Fitting a nanobody to a Variovorax DUF1488 protein

A phenylalanine in a surface loop is the landmark of this site on the target, a DUF1488 domain-containing protein from Variovorax. The binder is a nanobody, and each chain is numbered sequentially. All structures and effects here come from computational assessment of the interface, not from experiments.

Target sequence: MDFEGIYCFDTATVRFAIYPDGRDGARIIAQISEETLHDVFGTRNLGDRLLDTCKTHFVALSAAALRCHRANPKAPICLTIDDFSPRALPRSANDHDATSGAPVAA

Starting nanobody: EVQLVESGGGLVQPGGSLTLSCAASGFTVSDARMAWYRQAPGKKRELVAGINPDGGTAYMDSVKGRFTISRDNAKNSVYLQMNSLRAEDTAVYYCARLIISGGGGVKSIHWGQGTLVTVSS

Here is the predicted structure of the unmutated complex.
Amino acid sequence: MDFEGIYCFDTATVRFAIYPDGRDGARIIAQISEETLHDVFGTRNLGDRLLDTCKTHFVALSAAALRCHRANPKAPICLTIDDFSPRALPRSANDHDATSGAPVAA
Amino acid sequence: EVQLVESGGGLVQPGGSLTLSCAASGFTVSDARMAWYRQAPGKKRELVAGINPDGGTAYMDSVKGRFTISRDNAKNSVYLQMNSLRAEDTAVYYCARLIISGGGGVKSIHWGQGTLVTVSS
């Protein structure tokens, strides 16, 4: 699934789309601050180049956003560093555990 | 006190160039999130270009490749180089300092007085 997002300079955030029910289903918008992107992924990318960081780490971003969406489907999705900690990967939500080798957690 | 003073606006023909300057006082530009906004008559003020303390830049799509934001830390100033100007670039241009909340979102904005750019044949 390709990353779809924009960098919002005036709020210092990236807003991006997830499709919980596949591309034919609902399009849900999540956001993440540039500070959180730097803290979680250690990126050297700046400004508009943060979209490249998001493309590289889209598996982790979409997984965190999906967890937030399923936990509270009506709430806005605003990712924080806690959404990427090892404790954010509950056993029941990750049957295949394919993300265990991903750069999750600090 | 914070002050932002824009200069460099004027009348220019389509395809021409202008450099806008923003002299800042009351804070250090290199520590600040700085931006250029513009407002055409009857339209909403819109972000044109921004530069954050770490040097990262962002541009609205319609100006990418034509406009360049920069800063000179020794002069405590921010610039907007505008090339290949078009009639739709006609607006009052404002220098701004954005204060962002932790985790994102605008806390406050300090505005300059504005400088008029008119692109007309």
């Amino acid at each position: 699934m390709d990353f779809e997002g924009i960098y919002c300079f005036d709020t210092a955030t990236v807003r991006f789309a997830i499709y919980p029910d596949g591309r034919d289903g609902a399009r849900i918008i999540a956001q993440i601050s540039e500070e959180t992107l730097h803290d979680v992924f250690g990126t050297r990318n700046l400004g508009d180049r943060l979209l490249d960081t998001c493309k590289t780490h889209f598996v982790a971003l979409s997984a965190a956003a999906l967890r937030c969406h399923r936990a509270n489907p009506k709430a806005p999705i605003c990712l924080t560093i806690d959404d990427f900690s090892p404790r954010a990967l509950p056993r029941s939500a990750n049957d295949h555990d394919a993300t265990s080798g991903a750069p999750v957690a600090a | 006190e914070v002050q932002l003073v824009e200069s460099g606006g004027g009348l220019v023909q389509p395809g021409g160039s202008l450099t806008l300057s923003c002299a800042a006082s009351g804070f250090t530009v290199s520590d600040a999130r700085m931006a250029w906004y513009r407002q055409a008559p009857g339209k909403k003020r819109e972000l044109v270009a921004g530069i954050n303390p770490d040097g990262g830049t962002a541009y609205m799509d319609s100006v990418k490749g034509r406009f360049t934001i920069s800063r000179d830390n020794a002069k405590n100033s921010v610039y907007l180089q505008m090339n290949s100007l078009r009639a739709e670039d006609t607006a009052v241009y404002y220098c701004a300092r954005l204060i962002i909340s932790g985790g994102g979102g605008v806390k406050s904005i300090h505005w300059g007085q504005g400088t008029l750019v008119t692109v007309s044949s």

That phenylalanine, target Phe9, lies against the binder's Arg33, Leu47 and Ala58. The binder's CDR2 loop meets target Tyr7, Leu46 and Asp48, while CDR3 covers target Asp10, Thr11 and Ala12. Each mutant is made from and compared with the reference, the best design so far, initially the starting nanobody.

What does Gly105→Ser do in CDR3? The mutant ranks far lower. Gly105 forms a backbone hydrogen bond with target Thr11, whereas the serine version cannot be placed reliably on the target. Glycine allows backbone shapes that other residues resist, and this loop may need one.

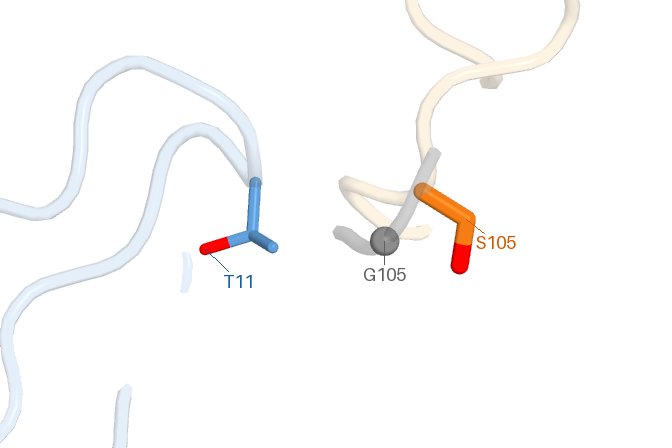
Gly105→Ser is shown beside target Thr11, with the old residue gray, the new one orange and the target blue. The close-ups each come from a single predicted structure, whose polar contacts are dashed; the text goes by what most predictions agree on, which may be fewer bonds.

How do Gly50→Tyr and Gly56→Thr fare together in CDR2? The modelled interaction gets much weaker. Gly50 grazes target Phe9, and Gly56 grazes target Leu46 and Gly47. With both enlarged, no dependable complex emerges. Crowding is plausible, but neither mutation can be singled out.

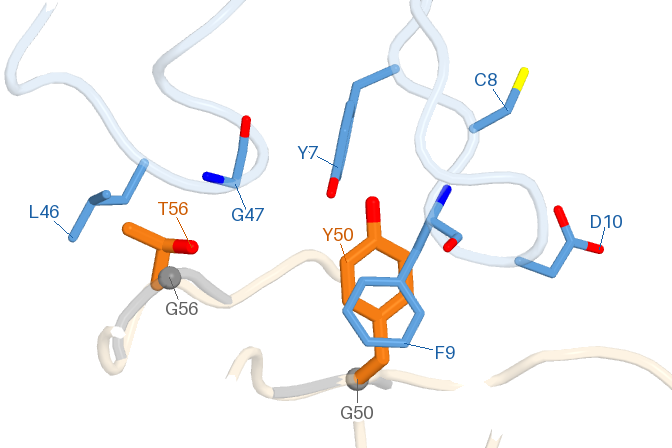
Gly50→Tyr and Gly56→Thr are overlaid on the reference pose near target Tyr7, Phe9, Leu46 and Gly47.

What about Ala35→Arg in CDR1? This mutant is expected to be a much weaker binder. Alanine just reaches target Phe9, and with arginine the binding arrangement becomes uncertain. A long, charged side chain probably fits poorly beside the ring.

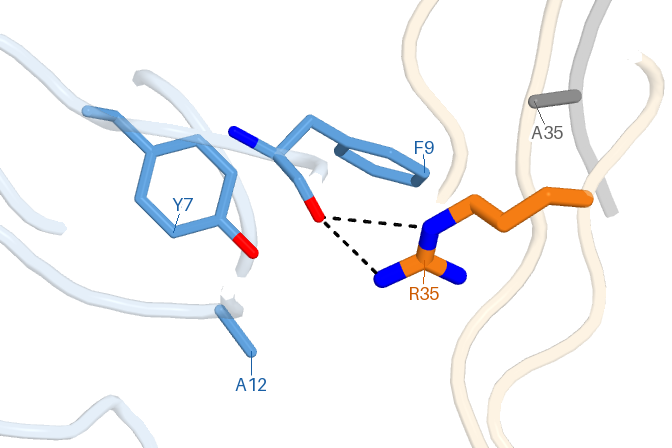
Ala35→Arg appears with target Tyr7, Phe9 and Ala12.

And if Gly50→Tyr is paired with Gly105→Asn? The predicted effect is strongly negative. A light touch on target Phe9 and a backbone bond to target Thr11 give way to an unresolved interface. Either lost glycine could be responsible.

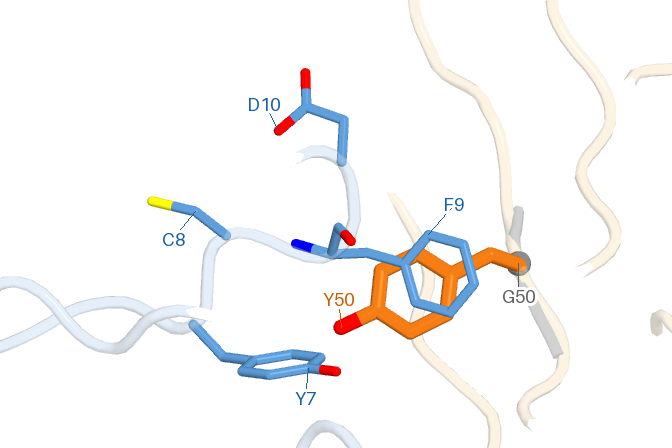
Gly50→Tyr is overlaid on the reference pose beside target Tyr7, Cys8, Phe9 and Asp10.

What follows from Arg33→Ile in CDR1 with Ala58→Arg in CDR2? The pair ranks far lower. Arg33 packs against target Phe9, hydrogen-bonds to its backbone and to target Tyr7, and forms a salt bridge with target Glu34. Ala58 rests against both aromatic residues. The mutant has no trustworthy pose, so the new arginine apparently cannot stand in for the old.

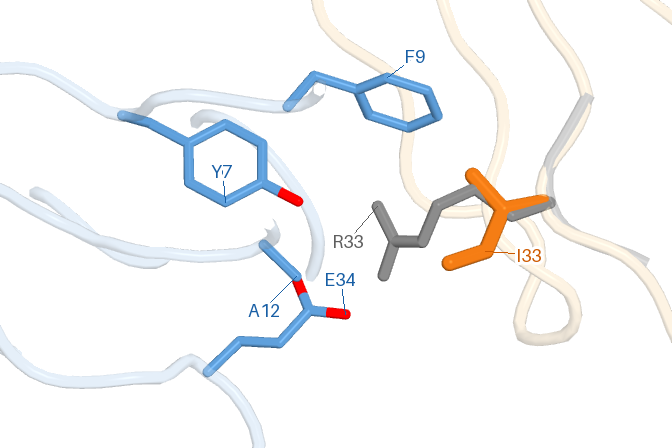
Arg33→Ile is overlaid on the reference pose with target Tyr7, Phe9, Ala12 and Glu34.

What does Arg33→Ile do alone? Again the modelled interaction gets much weaker, with no settled orientation. Isoleucine is hydrophobic and could pack, but its side chain offers neither arginine's hydrogen bonds nor a charge to match target Glu34.

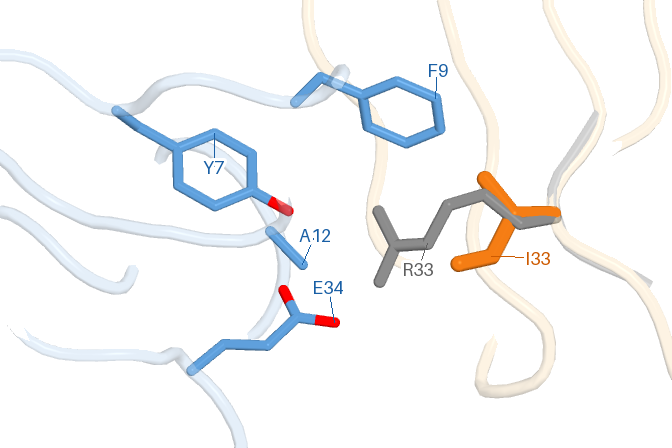
Arg33→Ile is seen among target Tyr7, Phe9, Ala12 and Glu34.

How does Gly105→Val compare with the reference? It ranks lower. Valine loses the backbone bond to target Thr11 and finds no lasting contact. Elsewhere, binder Ala35 gains packing against target Phe9 and binder Lys64 a salt bridge with target Asp48, but these apparently do not compensate.

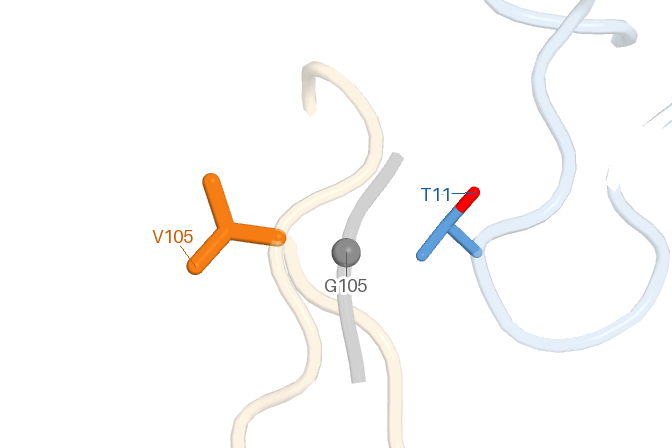
Gly105→Val is drawn next to target Thr11.

What happens with the polar replacement Arg33→Asn? A much weaker binder is expected, and its placement is uncertain. Asparagine can form hydrogen bonds, but it is neutral and probably too short to link target Tyr7, Phe9 and Glu34 as arginine does.

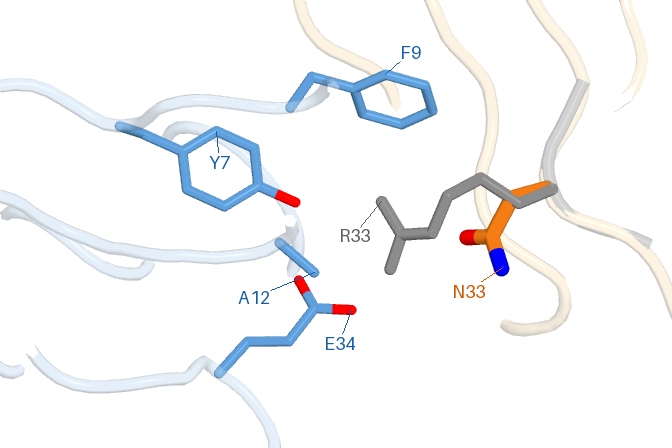
Arg33→Asn is overlaid on the reference pose near target Tyr7, Phe9, Ala12 and Glu34.

What is the effect of Val106→Glu in CDR3? The predicted effect is negative. Valine leans on target Thr11, while glutamate holds no consistent contact, and neighboring Gly105 loses its backbone bond to that threonine. Binder Lys107 gains a salt bridge with target Asp10, suggesting that the loop shifts.

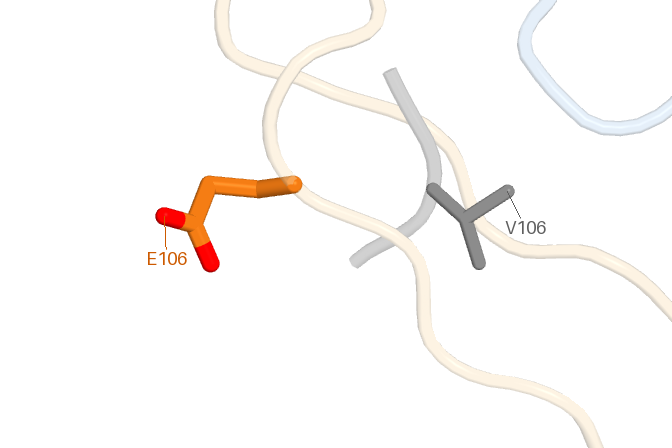
Val106→Glu is shown with the old binder laid onto the new pose and no target residue close enough to draw.

Where does Ile51→Phe in CDR2 leave the design? It ranks lower. Both side chains only brush target Phe9, but binder Val106 loses its packing against target Thr11. The larger ring may alter how the nanobody sits, although the local contacts do not explain the result.

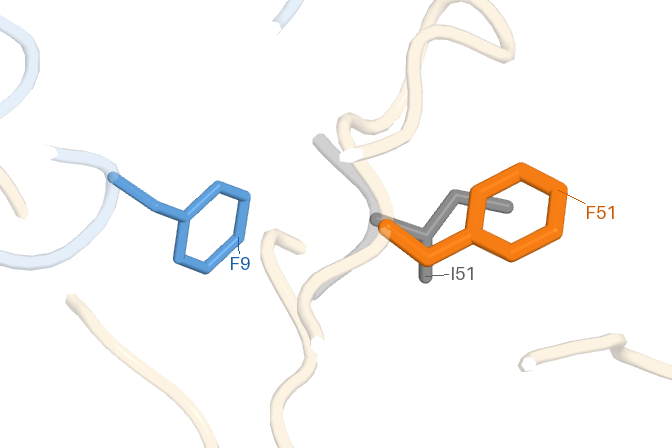
Ile51→Phe appears beside target Phe9.

And Val106→His? The modelled interaction gets weaker. As with glutamate, the packing and the Gly105 backbone bond at target Thr11 disappear, while binder Lys107 pairs with target Asp10. The same pattern from two different side chains points toward a disturbed loop more than a charge effect.

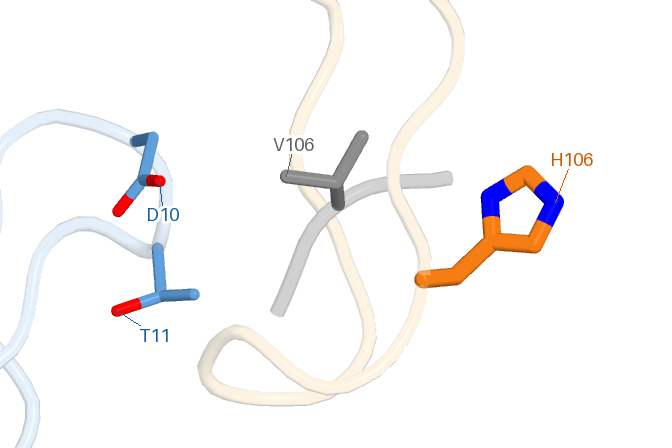
Val106→His is shown with target Asp10 and Thr11.

What comes of combining Leu98→Ile and Val106→Pro in CDR3? This mutant is expected to be a stronger binder and becomes the reference. Leu98 contacts target Asp10, whereas Ile98 reaches target Phe9 as well. Pro106 gives up valine's contact with target Thr11, so that packing is dispensable here. Isoleucine's branching may suit the ring, or proline may stiffen the loop, but their contributions cannot be separated.

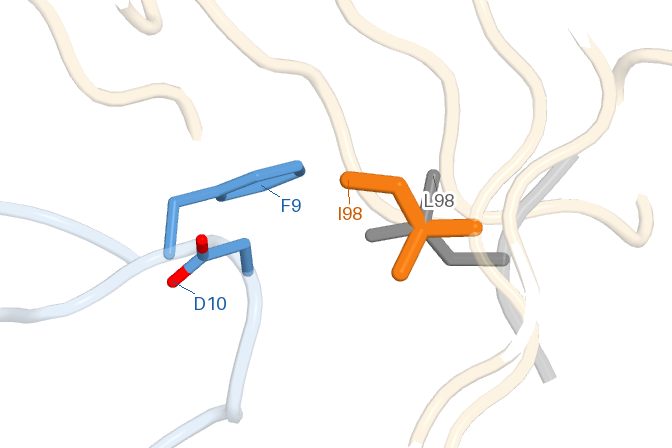
Leu98→Ile is drawn with target Phe9 and Asp10.

How does Arg33→Tyr behave in this background? It ranks far lower, and no convincing complex is found. The reference arginine still engages target Phe9 and Glu34. Tyrosine offers a ring and a hydroxyl, but like isoleucine and asparagine it lacks the positive charge that this spot seems to need.

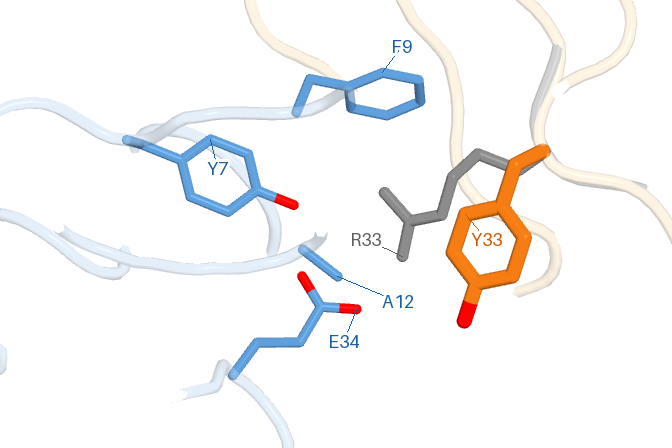
Arg33→Tyr is overlaid on the reference pose among target Tyr7, Phe9, Ala12 and Glu34.

What does Ser108→Glu do in CDR3? The predicted effect is positive, and the mutation joins Ile98 and Pro106 in the reference. Neither serine nor glutamate touches the target consistently, so the contacts leave this gain unexplained.

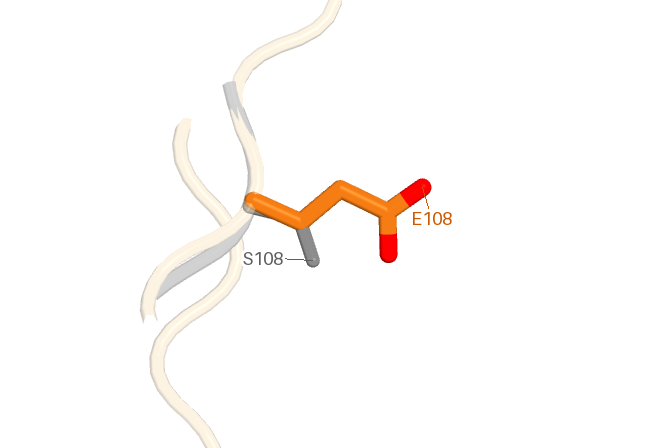
Ser108→Glu is shown with no target residue near enough to draw.

What if CDR3 carries Ile100→Phe? The modelled interaction gets much weaker. Isoleucine sits against target Thr11 and Ala12, whereas the mutant cannot be positioned with confidence. The broad, rigid ring is probably too bulky for this patch.

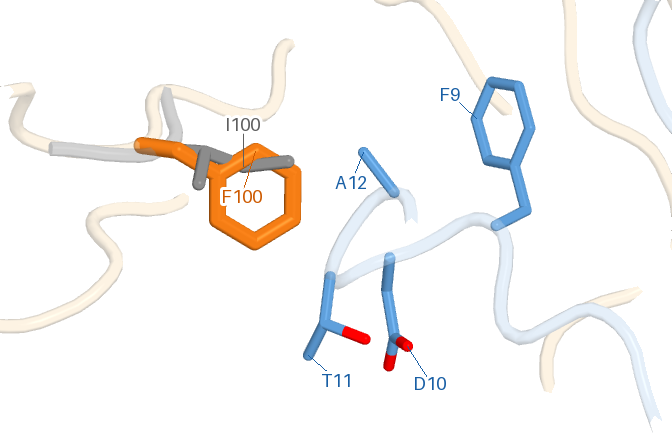
Ile100→Phe is overlaid on the reference pose beside target Phe9, Asp10, Thr11 and Ala12.

How does Asp54→Ala fare in CDR2? It ranks higher and is carried into the reference. Both residues pack against target Leu46. A methyl group likely suits this hydrophobic neighbor better than a carboxylate, which is costly to shield from water.

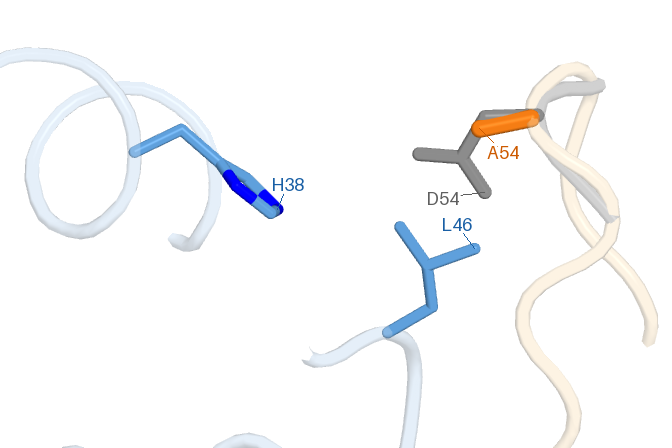
Asp54→Ala appears with target His38 and Leu46.

What do Gly50→Ala and Gly55→Ser do together in CDR2? The predicted effect is strongly negative, so the reference stands. The glycines lightly touch target Phe9 and Leu46, respectively, and the mutant has no well-defined pose. Even small side chains may crowd the interface or strain the loop, though either mutation could be the cause.

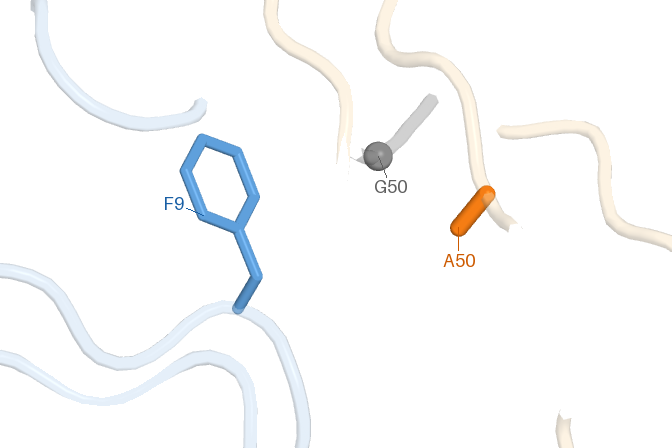
Gly50→Ala is shown next to target Phe9.

The best design overall carries Asp54→Ala, Leu98→Ile, Val106→Pro and Ser108→Glu. It ranks far higher than the starting nanobody, and its interface is predicted with confidence.

Final sequence: EVQLVESGGGLVQPGGSLTLSCAASGFTVSDARMAWYRQAPGKKRELVAGINPAGGTAYMDSVKGRFTISRDNAKNSVYLQMNSLRAEDTAVYYCARIIISGGGGPKEIHWGQGTLVTVSS

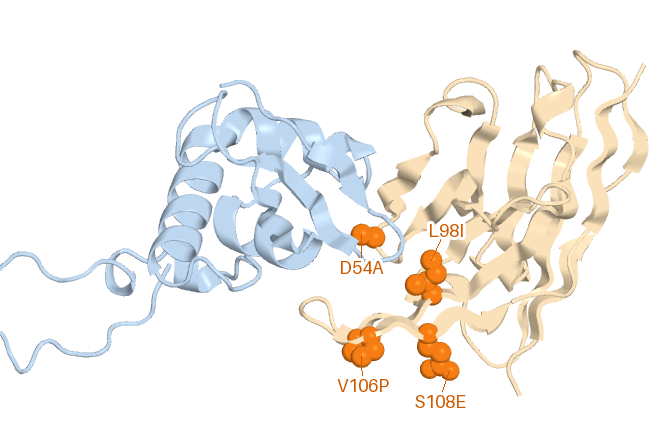
The whole final complex has the target in pale blue, the binder in pale orange and the side chains that differ from the start as orange spheres.

What, then, does this target want from a binder? The predictions favor surrounding target Phe9 with binder Arg33, Leu47, Asn52, Ala58 and Ile98. Position 33 calls for arginine's long, positive side chain, which combines packing, a hydrogen bond to the target backbone and a salt bridge to target Glu34. Modest aliphatic side chains suit the nearby surfaces: Ile98 at target Phe9 and Asp10, Ile100 at target Thr11 and Ala12, and Ala54 at target Leu46. Target Asp48 is held by the backbone of binder Thr57 and Tyr59 and by Lys64, while binder Lys107 pairs with target Asp10. Pro106 and Glu108 belong to the favored design without steady contacts of their own.

The predictions argue against replacing the binder's Arg33, putting phenylalanine at 51 or 100, arginine at 35, or glutamate or histidine at 106. They favor keeping Gly105, although its bond to target Thr11 is not among the final contacts. They also favor leaving the CDR2 glycines at 50, 55 and 56 alone, with the caution that these are tested only in double mutants.